# A nanobody interface on a Desulfobacter sulfur relay protein

The target is a TusE/DsrC/DsvC family sulfur relay protein from Desulfobacter, with the sequence: MATLEFNGKTFEIDEDGFLLDYNMYNEEWVKYVQTQEGIDEMTDEHWKLVEVLQDYYEKNGIAPMVRVLSKLTKFKLKHIYELFPSGPGKGACKMAGLPKPTGCV

The starting binder is a nanobody (VHH) of 114 residues: QVQLVESGGGLVQVGGSLRLSCVVSGSTFDNQKIGWYRQAPGKRREMVADIMAFNVKIYAGSVKGRFTISRDNAKKTSYLQMNNVKPEDTGVYYCRLESGGDYWGQGTQVTVSS

The predicted pose of the binder on its target:
Amino acid sequence: MATLEFNGKTFEIDEDGFLLDYNMYNEEWVKYVQTQEGIDEMTDEHWKLVEVLQDYYEKNGIAPMVRVLSKLTKFKLKHIYELFPSGPGKGACKMAGLPKPTGCV
Amino acid sequence: QVQLVESGGGLVQVGGSLRLSCVVSGSTFDNQKIGWYRQAPGKRREMVADIMAFNVKIYAGSVKGRFTISRDNAKKTSYLQMNNVKPEDTGVYYCRLESGGDYWGQGTQVTVSS
Repeated sequence: MATLEFNGKTFEIDEDGFLLDYNMYNEEWVKYVQTQEGIDEMTDEHWKLVEVLQDYYEKNGIAPMVRVLSKLTKFKLKHIYELFPSGPGKGACKMAGLPKPTGCV
Repeated sequence: QVQLVESGGGLVQVGGSLRLSCVVSGSTFDNQKIGWYRQAPGKRREMVADIMAFNVKIYAGSVKGRFTISRDNAKKTSYLQMNNVKPEDTGVYYCRLESGGDYWGQGTQVTVSS
């Protein structure tokens, strides 16, 4: 457990850098993850991934498996890595404010 | 040659304050991850605080609200401001630089006494 400070905001994170409390998700969390992924501007495709992940998590209590995420978004895994260089788990799920996933790659 | 030199350690009373410094030479410093680790006798070395690019700071839960990490890029120096120290803060404090390699200083002793 650790505390991350960015741009005047504080977040509680696990040892892998994921939010401990999904309800702490906000605009500054997105900006922090952008800096880590090297994402200059969020696009509609970035937001589609984040929103699909958040919706799935809110309904199911866990992150979707990568195959399910790919099906829901219509994005192949290669394209997900193009959007989030750290991948669907350490990139997209992290930005979405999800806890460390067991099913994402 | 990359060198990290810690200073500012010593004896401090419980509830007191101490400021540690780490001067880096022989390496790029800007945008590099630099941090402070500590080791008490018989324990593993643990992360205390890190500072990274974009002024991202990460603190161990045990020092949250009491310690502040900062850096001065012009002096290639990182600081650890230790406030409201506790006996549990006793140990050797090392700075660590991740810059094309993984570099450690020699350590500086901090001893908290009542």

The site comprises the target's N-terminal strand, nearby Ile13, and a helix bearing Tyr32 and Thr35. The binder's CDR2 runs along the strand, with Lys57 and Tyr59 forming backbone hydrogen bonds to target Glu5 and Thr3, respectively. Binder Val56 rests against target Leu4, Phe6 and Tyr32, Ile58 against Leu4 and Ile13, and Phe54 against Thr35. From the binder framework, Lys64 contacts target Thr3 and forms a salt bridge with Glu12.

Numbering is sequential along each chain and follows no antibody scheme. All structures and binding outcomes here are computed, and none is measured. Each trial modifies the parent, meaning the best design so far.

## The CDR2 strand and neighbouring loops

In the first trial, the Lys57→Arg + Tyr59→Glu variant is predicted to bind far less strongly than the parent. Both original residues pair with the target's backbone, but the variant cannot be placed reliably. A glutamate near target Glu5 may be repelled, although the two substitutions cannot be judged separately.

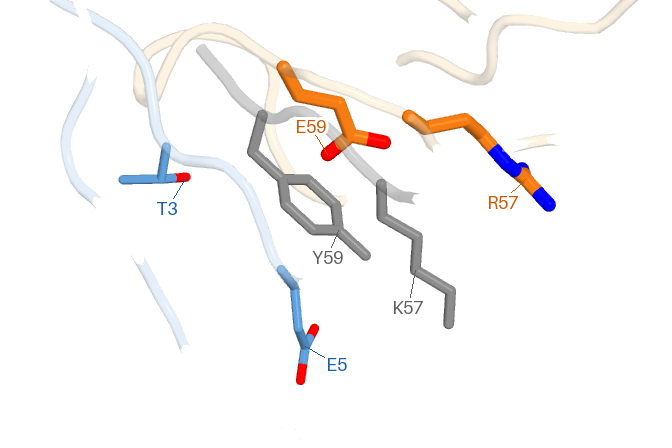
Lys57→Arg + Tyr59→Glu, with old side chains in gray, new ones in orange, and target Thr3 and Glu5 in blue. Dashes in these pictures mark polar contacts in a single prediction; the text goes by what most predictions agree on, which may be fewer bonds.

The computed effect of Asp30→Ala + Asn31→Gly on binding is strongly unfavorable. Neither CDR1 residue has a steady contact with the target, so contacts do not explain why the variant lacks a well-defined pose. An indirect effect on loop shape is possible.

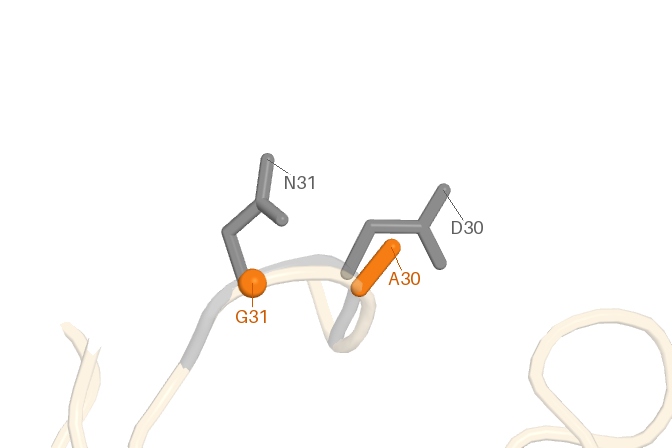
Asp30→Ala + Asn31→Gly laid onto the parent's pose, with no target residue near enough to draw.

After Phe54→Asp + Asn55→Asp, predicted affinity is much lower. In the parent, Phe54 lies against target Thr35 and Asn55 grazes target Glu5, whereas the variant has no dependable placement. Adjacent carboxylates plausibly suit this already acidic target poorly.

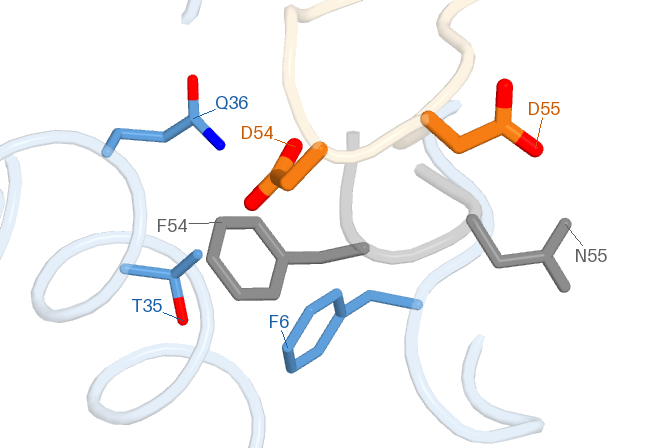
Phe54→Asp + Asn55→Asp beside target Phe6, Thr35 and Gln36.

Tyr59→Phe, placed in the parent, seems inconsequential for modelled binding. The backbone bond to target Thr3 persists, and the new ring leans on target Glu5. The tyrosine hydroxyl therefore appears to contribute little, and the parent is retained.

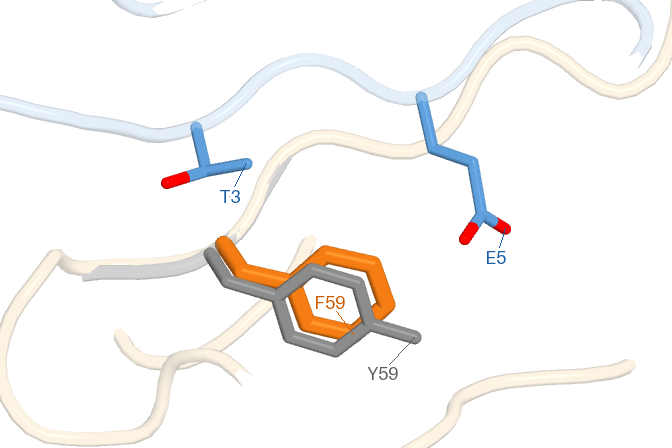
Tyr59→Phe with target Thr3 and Glu5.

The Val56→Ile + Ile58→Gln pair severely compromises predicted affinity. The original side chains cover the hydrophobic patch of target Leu4, Phe6, Ile13 and Tyr32, and no convincing complex emerges after their replacement. Added bulk at 56, a polar amide at 58, or both could be responsible.

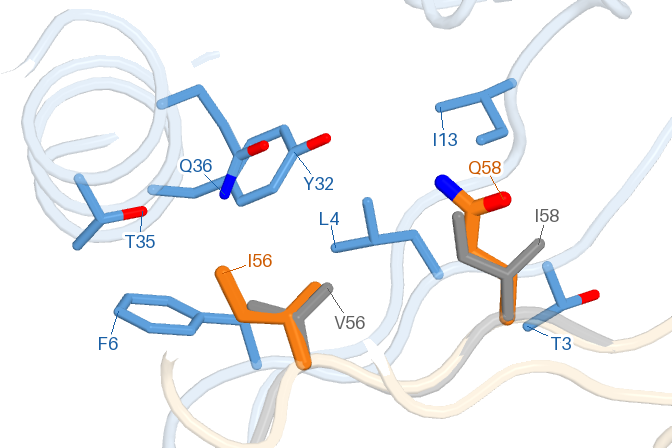
Val56→Ile + Ile58→Gln laid onto the parent's pose, among target residues including Leu4, Phe6, Ile13 and Tyr32.

## Where the target's strand meets its helix

The Val56→Ala variant is expected to bind more strongly than the parent, and replaces it. Alanine gives up target Leu4 but still touches Phe6 and Tyr32. Elsewhere, the backbone of binder Ala53 gains a hydrogen bond to target Gln36, and binder Gly61 pairs with the backbone of target Met1. The smaller side chain may let the whole segment settle closer to the target.

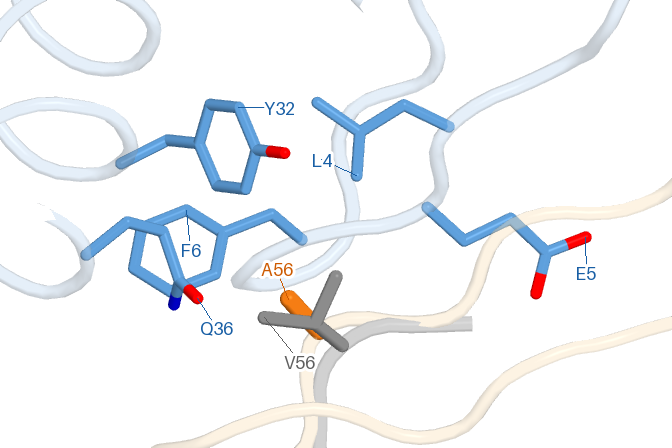
Val56→Ala amid target Leu4, Glu5, Phe6, Tyr32 and Gln36.

For Ala53→Asp + Ala56→Val, the modelled effect on binding is highly unfavorable. The parent's contacts with target Gln36, Phe6 and Tyr32 give way to an uncertain arrangement. Restoring valine presumably undoes the preceding gain, while any further cost of the aspartate is unresolved.

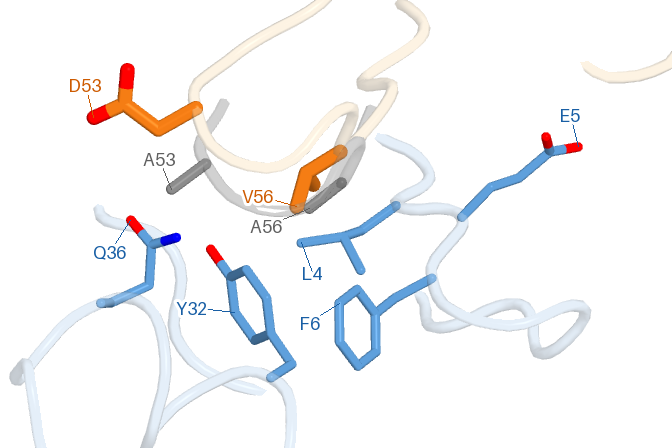
Ala53→Asp + Ala56→Val near target Leu4, Phe6, Tyr32 and Gln36.

With Lys57→Ser, computed affinity falls. Serine keeps the backbone bond to target Glu5, but binder Ala53 loses its bond to target Gln36. The side chain thus seems to matter even where the contact is through the main chain, perhaps because serine supports an extended strand less well.

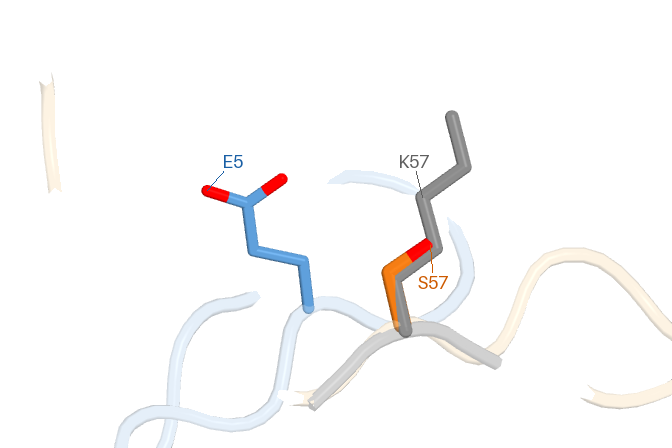
Lys57→Ser opposite target Glu5.

Introducing Lys57→Ile + Tyr59→Thr appears favorable to predicted binding, and both substitutions are carried forward. The backbone bonds to target Glu5 and Thr3 remain, while the contact that Tyr59 makes with Glu5 in this parent disappears. Both new residues are β-branched and favor strand conformations, which may steady the pairing, though this trial cannot apportion the credit.

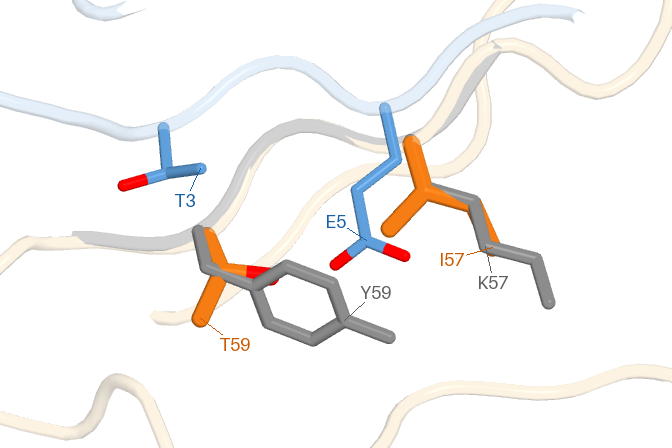
Lys57→Ile + Tyr59→Thr alongside target Thr3 and Glu5.

The single substitution Ala56→Val sharply reduces expected affinity. Alanine fits against target Phe6 and Tyr32, whereas the valine variant finds no reliable pose. Although the starting design accommodates valine, its extra methyl groups are costly here, consistent with limited room at this position.

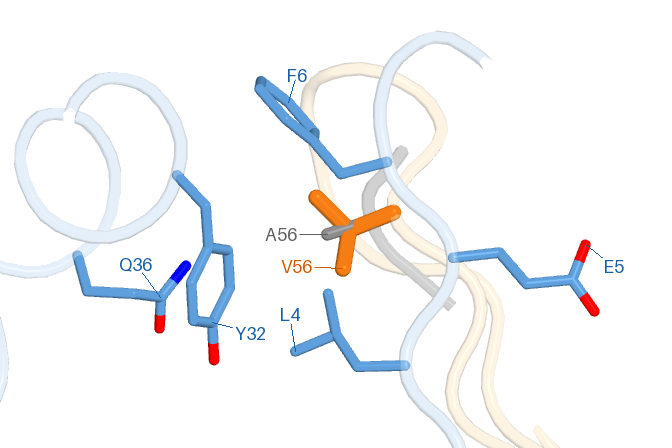
Ala56→Val facing target Leu4, Phe6 and Tyr32.

## The CDR2 turn beside the helix

The Asn55→Tyr variant is modelled as binding less strongly than the parent. Old and new residues alike only brush target Glu5, so the contacts offer no explanation. Asparagine may better suit the backbone geometry of a turn.

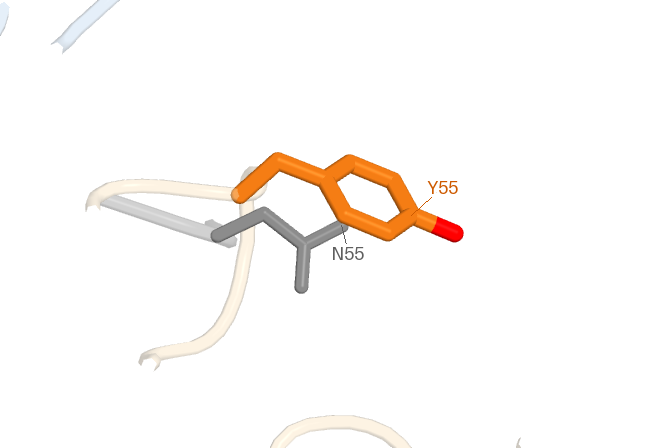
Asn55→Tyr, with no target residue close enough to be shown.

The predicted effect of Phe54→Arg is unfavorable. The ring's packing against target Thr35 dwindles to a marginal touch with arginine. A long, charged side chain may pay for sitting beside the helix without gaining a partner there.

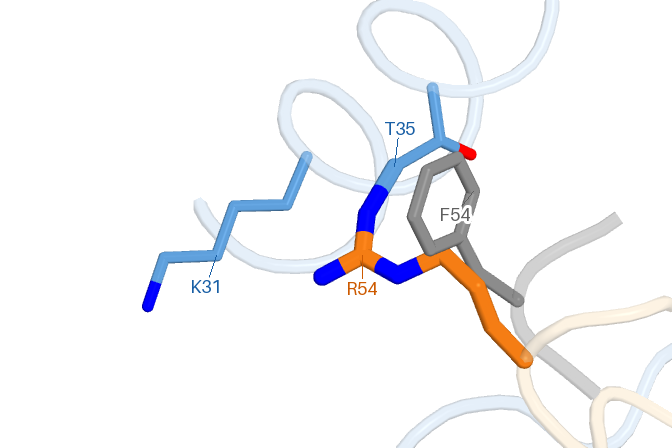
Phe54→Arg near target Lys31 and Thr35.

After Phe54→Gly, computed affinity is higher, and this variant becomes the parent. Glycine only skims target Phe6 and Thr35, so added contact does not account for the gain. Its backbone freedom may relax the turn. Since the ring is dispensable, lost packing alone is also unlikely to explain the arginine result.

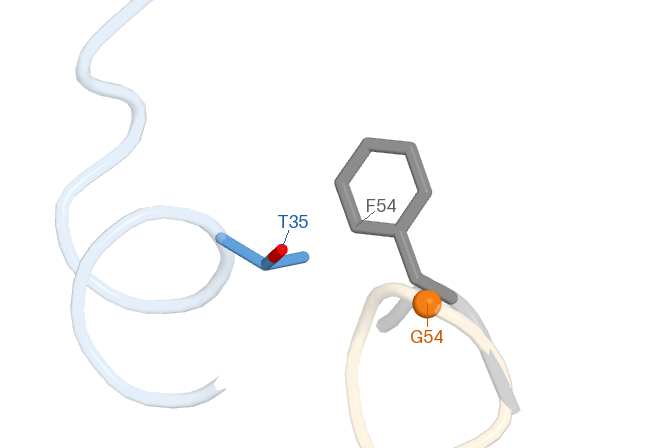
Phe54→Gly beside target Thr35.

## The hydrophobic patch and its flanks

Ala56→Ile, placed in this parent, seems very unfavorable to modelled binding. Alanine's contacts with target Phe6 and Tyr32 are replaced by no trustworthy arrangement. As with valine, a larger side chain probably prevents close approach, despite its hydrophobic character.

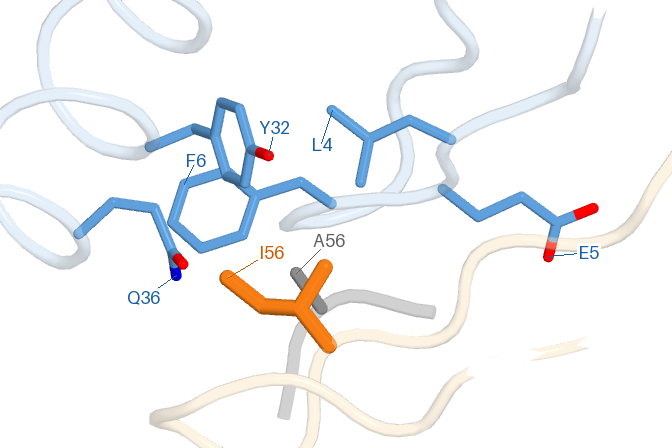
Ala56→Ile among target Leu4, Phe6, Tyr32 and Gln36.

The Thr59→Leu substitution weakens predicted affinity. The backbone bond to target Thr3 survives and binder Met52 gains contact with target Tyr32, so the contacts do not account for the decline. Leucine lacks threonine's β-branching and hydroxyl, either of which may help on this strand.

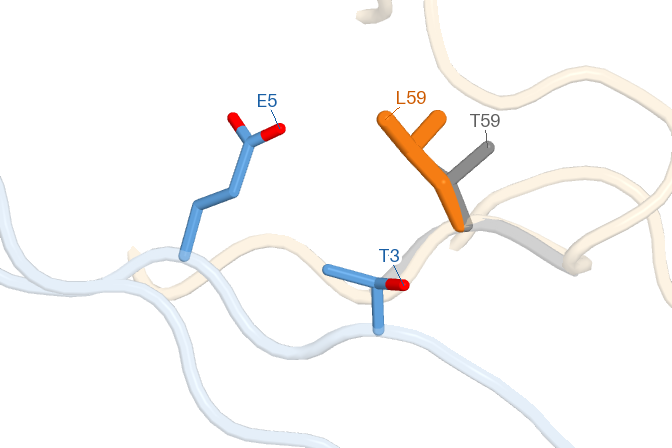
Thr59→Leu next to target Thr3 and Glu5.

The Ile57→Leu variant is expected to bind about as strongly as the parent, which is kept. Both residues make the same backbone bond to target Glu5. β-branching therefore seems unnecessary at 57, where either aliphatic isomer serves.

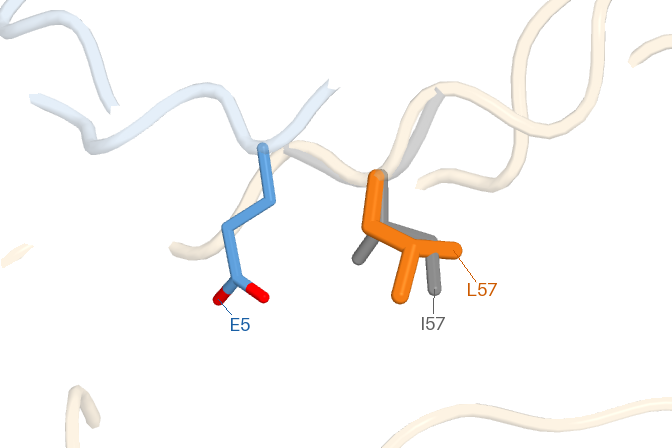
Ile57→Leu across from target Glu5.

The computed effect of Ala53→Lys + Gly54→Pro is strongly unfavorable. Neither new residue holds a steady contact, the bond to target Gln36 is lost, and binder Ala56 leaves target Tyr32. New hydrogen bonds between binder Asn55 and target Asn7 suggest a shifted pose and do not compensate. Proline's rigidity or lysine's bulk and charge could each disturb the turn.

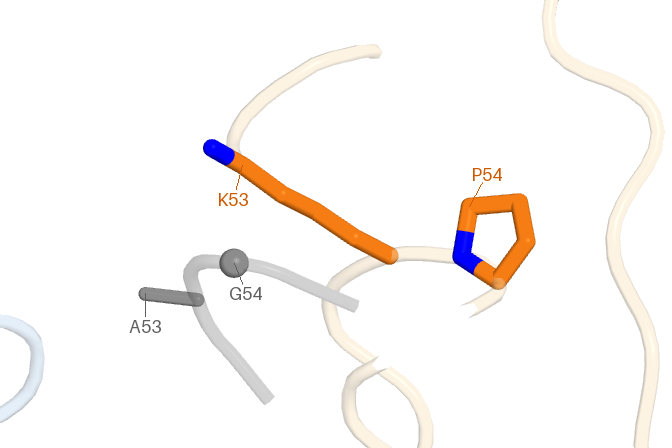
Ala53→Lys + Gly54→Pro, with the parent laid onto the new pose and no target residue near enough to draw.

After Ala56→Phe, predicted affinity is far lower. The ring reaches target Leu4 and Thr35 in addition to Phe6 and Tyr32, so broader contact need not mean a better fit. It may act as a wedge that holds the rest of CDR2 out of its preferred position.

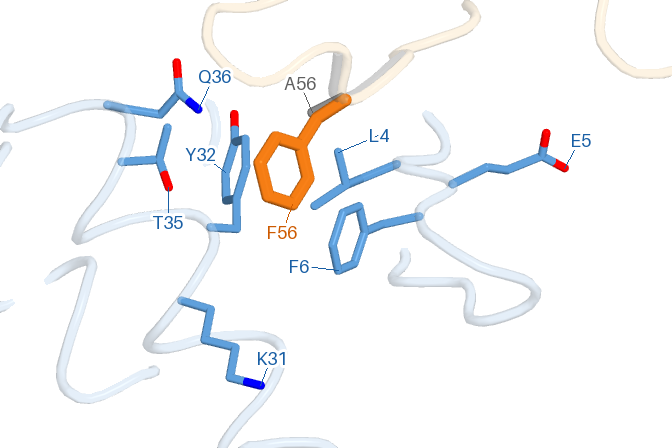
Ala56→Phe surrounded by target residues including Leu4, Phe6, Tyr32 and Thr35.

Thr59→Tyr appears unfavorable to modelled binding. Tyrosine preserves the backbone bond to target Thr3 and regains contact with Glu5, without net benefit. This reversion isolates an advantage for threonine in the present parent, plausibly the strand preference also suggested by the comparison with leucine.

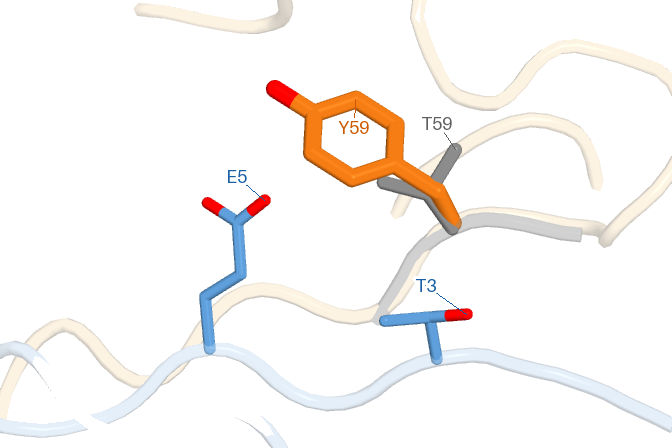
Thr59→Tyr against target Thr3 and Glu5.

## The assembled interface

The best design carries Phe54→Gly + Val56→Ala + Lys57→Ile + Tyr59→Thr. Its interface is modelled with confidence, and it is predicted to bind far more strongly than the starting nanobody.

Its sequence is: QVQLVESGGGLVQVGGSLRLSCVVSGSTFDNQKIGWYRQAPGKRREMVADIMAGNAIITAGSVKGRFTISRDNAKKTSYLQMNNVKPEDTGVYYCRLESGGDYWGQGTQVTVSS

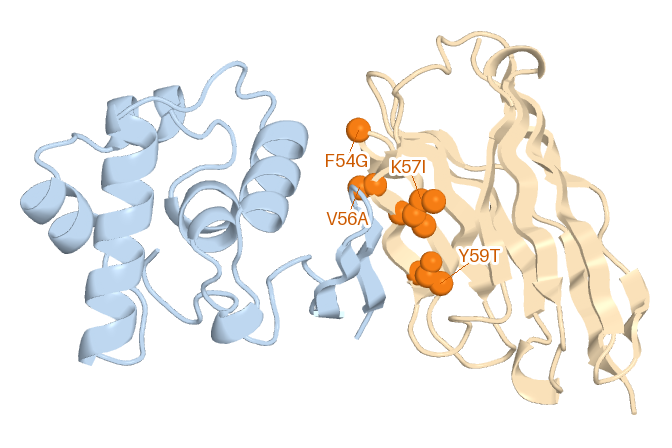
The final complex, with the target in pale blue, the binder in pale orange, and side chains that differ from the start as orange spheres.

The predictions favor a binder that pairs closely with the target's N-terminal strand. Binder positions 57, 59 and 61 supply backbone bonds to target Glu5, Thr3 and Met1. Isoleucine or leucine suits 57, and threonine is preferred to leucine or tyrosine at 59. Binder Ile58 covers target Leu4 and Ile13, while binder Lys64 rests on Thr3 and now forms its salt bridge with Glu5. These roles suggest a hydrophobic residue at 58 and a basic one at 64, although neither is tested alone.

Toward the helix, the predictions favor small binder residues: alanine at 56 against target Phe6 and Tyr32, glycine at 54, and the retained Ala53, whose backbone bonds to target Gln36. The clearest thing to avoid is bulk at 56, whether valine, isoleucine or phenylalanine. Arginine at 54, tyrosine at 55 and serine at 57 are also disfavored. Paired substitutions further caution against adding acidic residues to CDR2, stiffening its turn, or assuming that CDR1 is free to change because it lies outside the contact surface.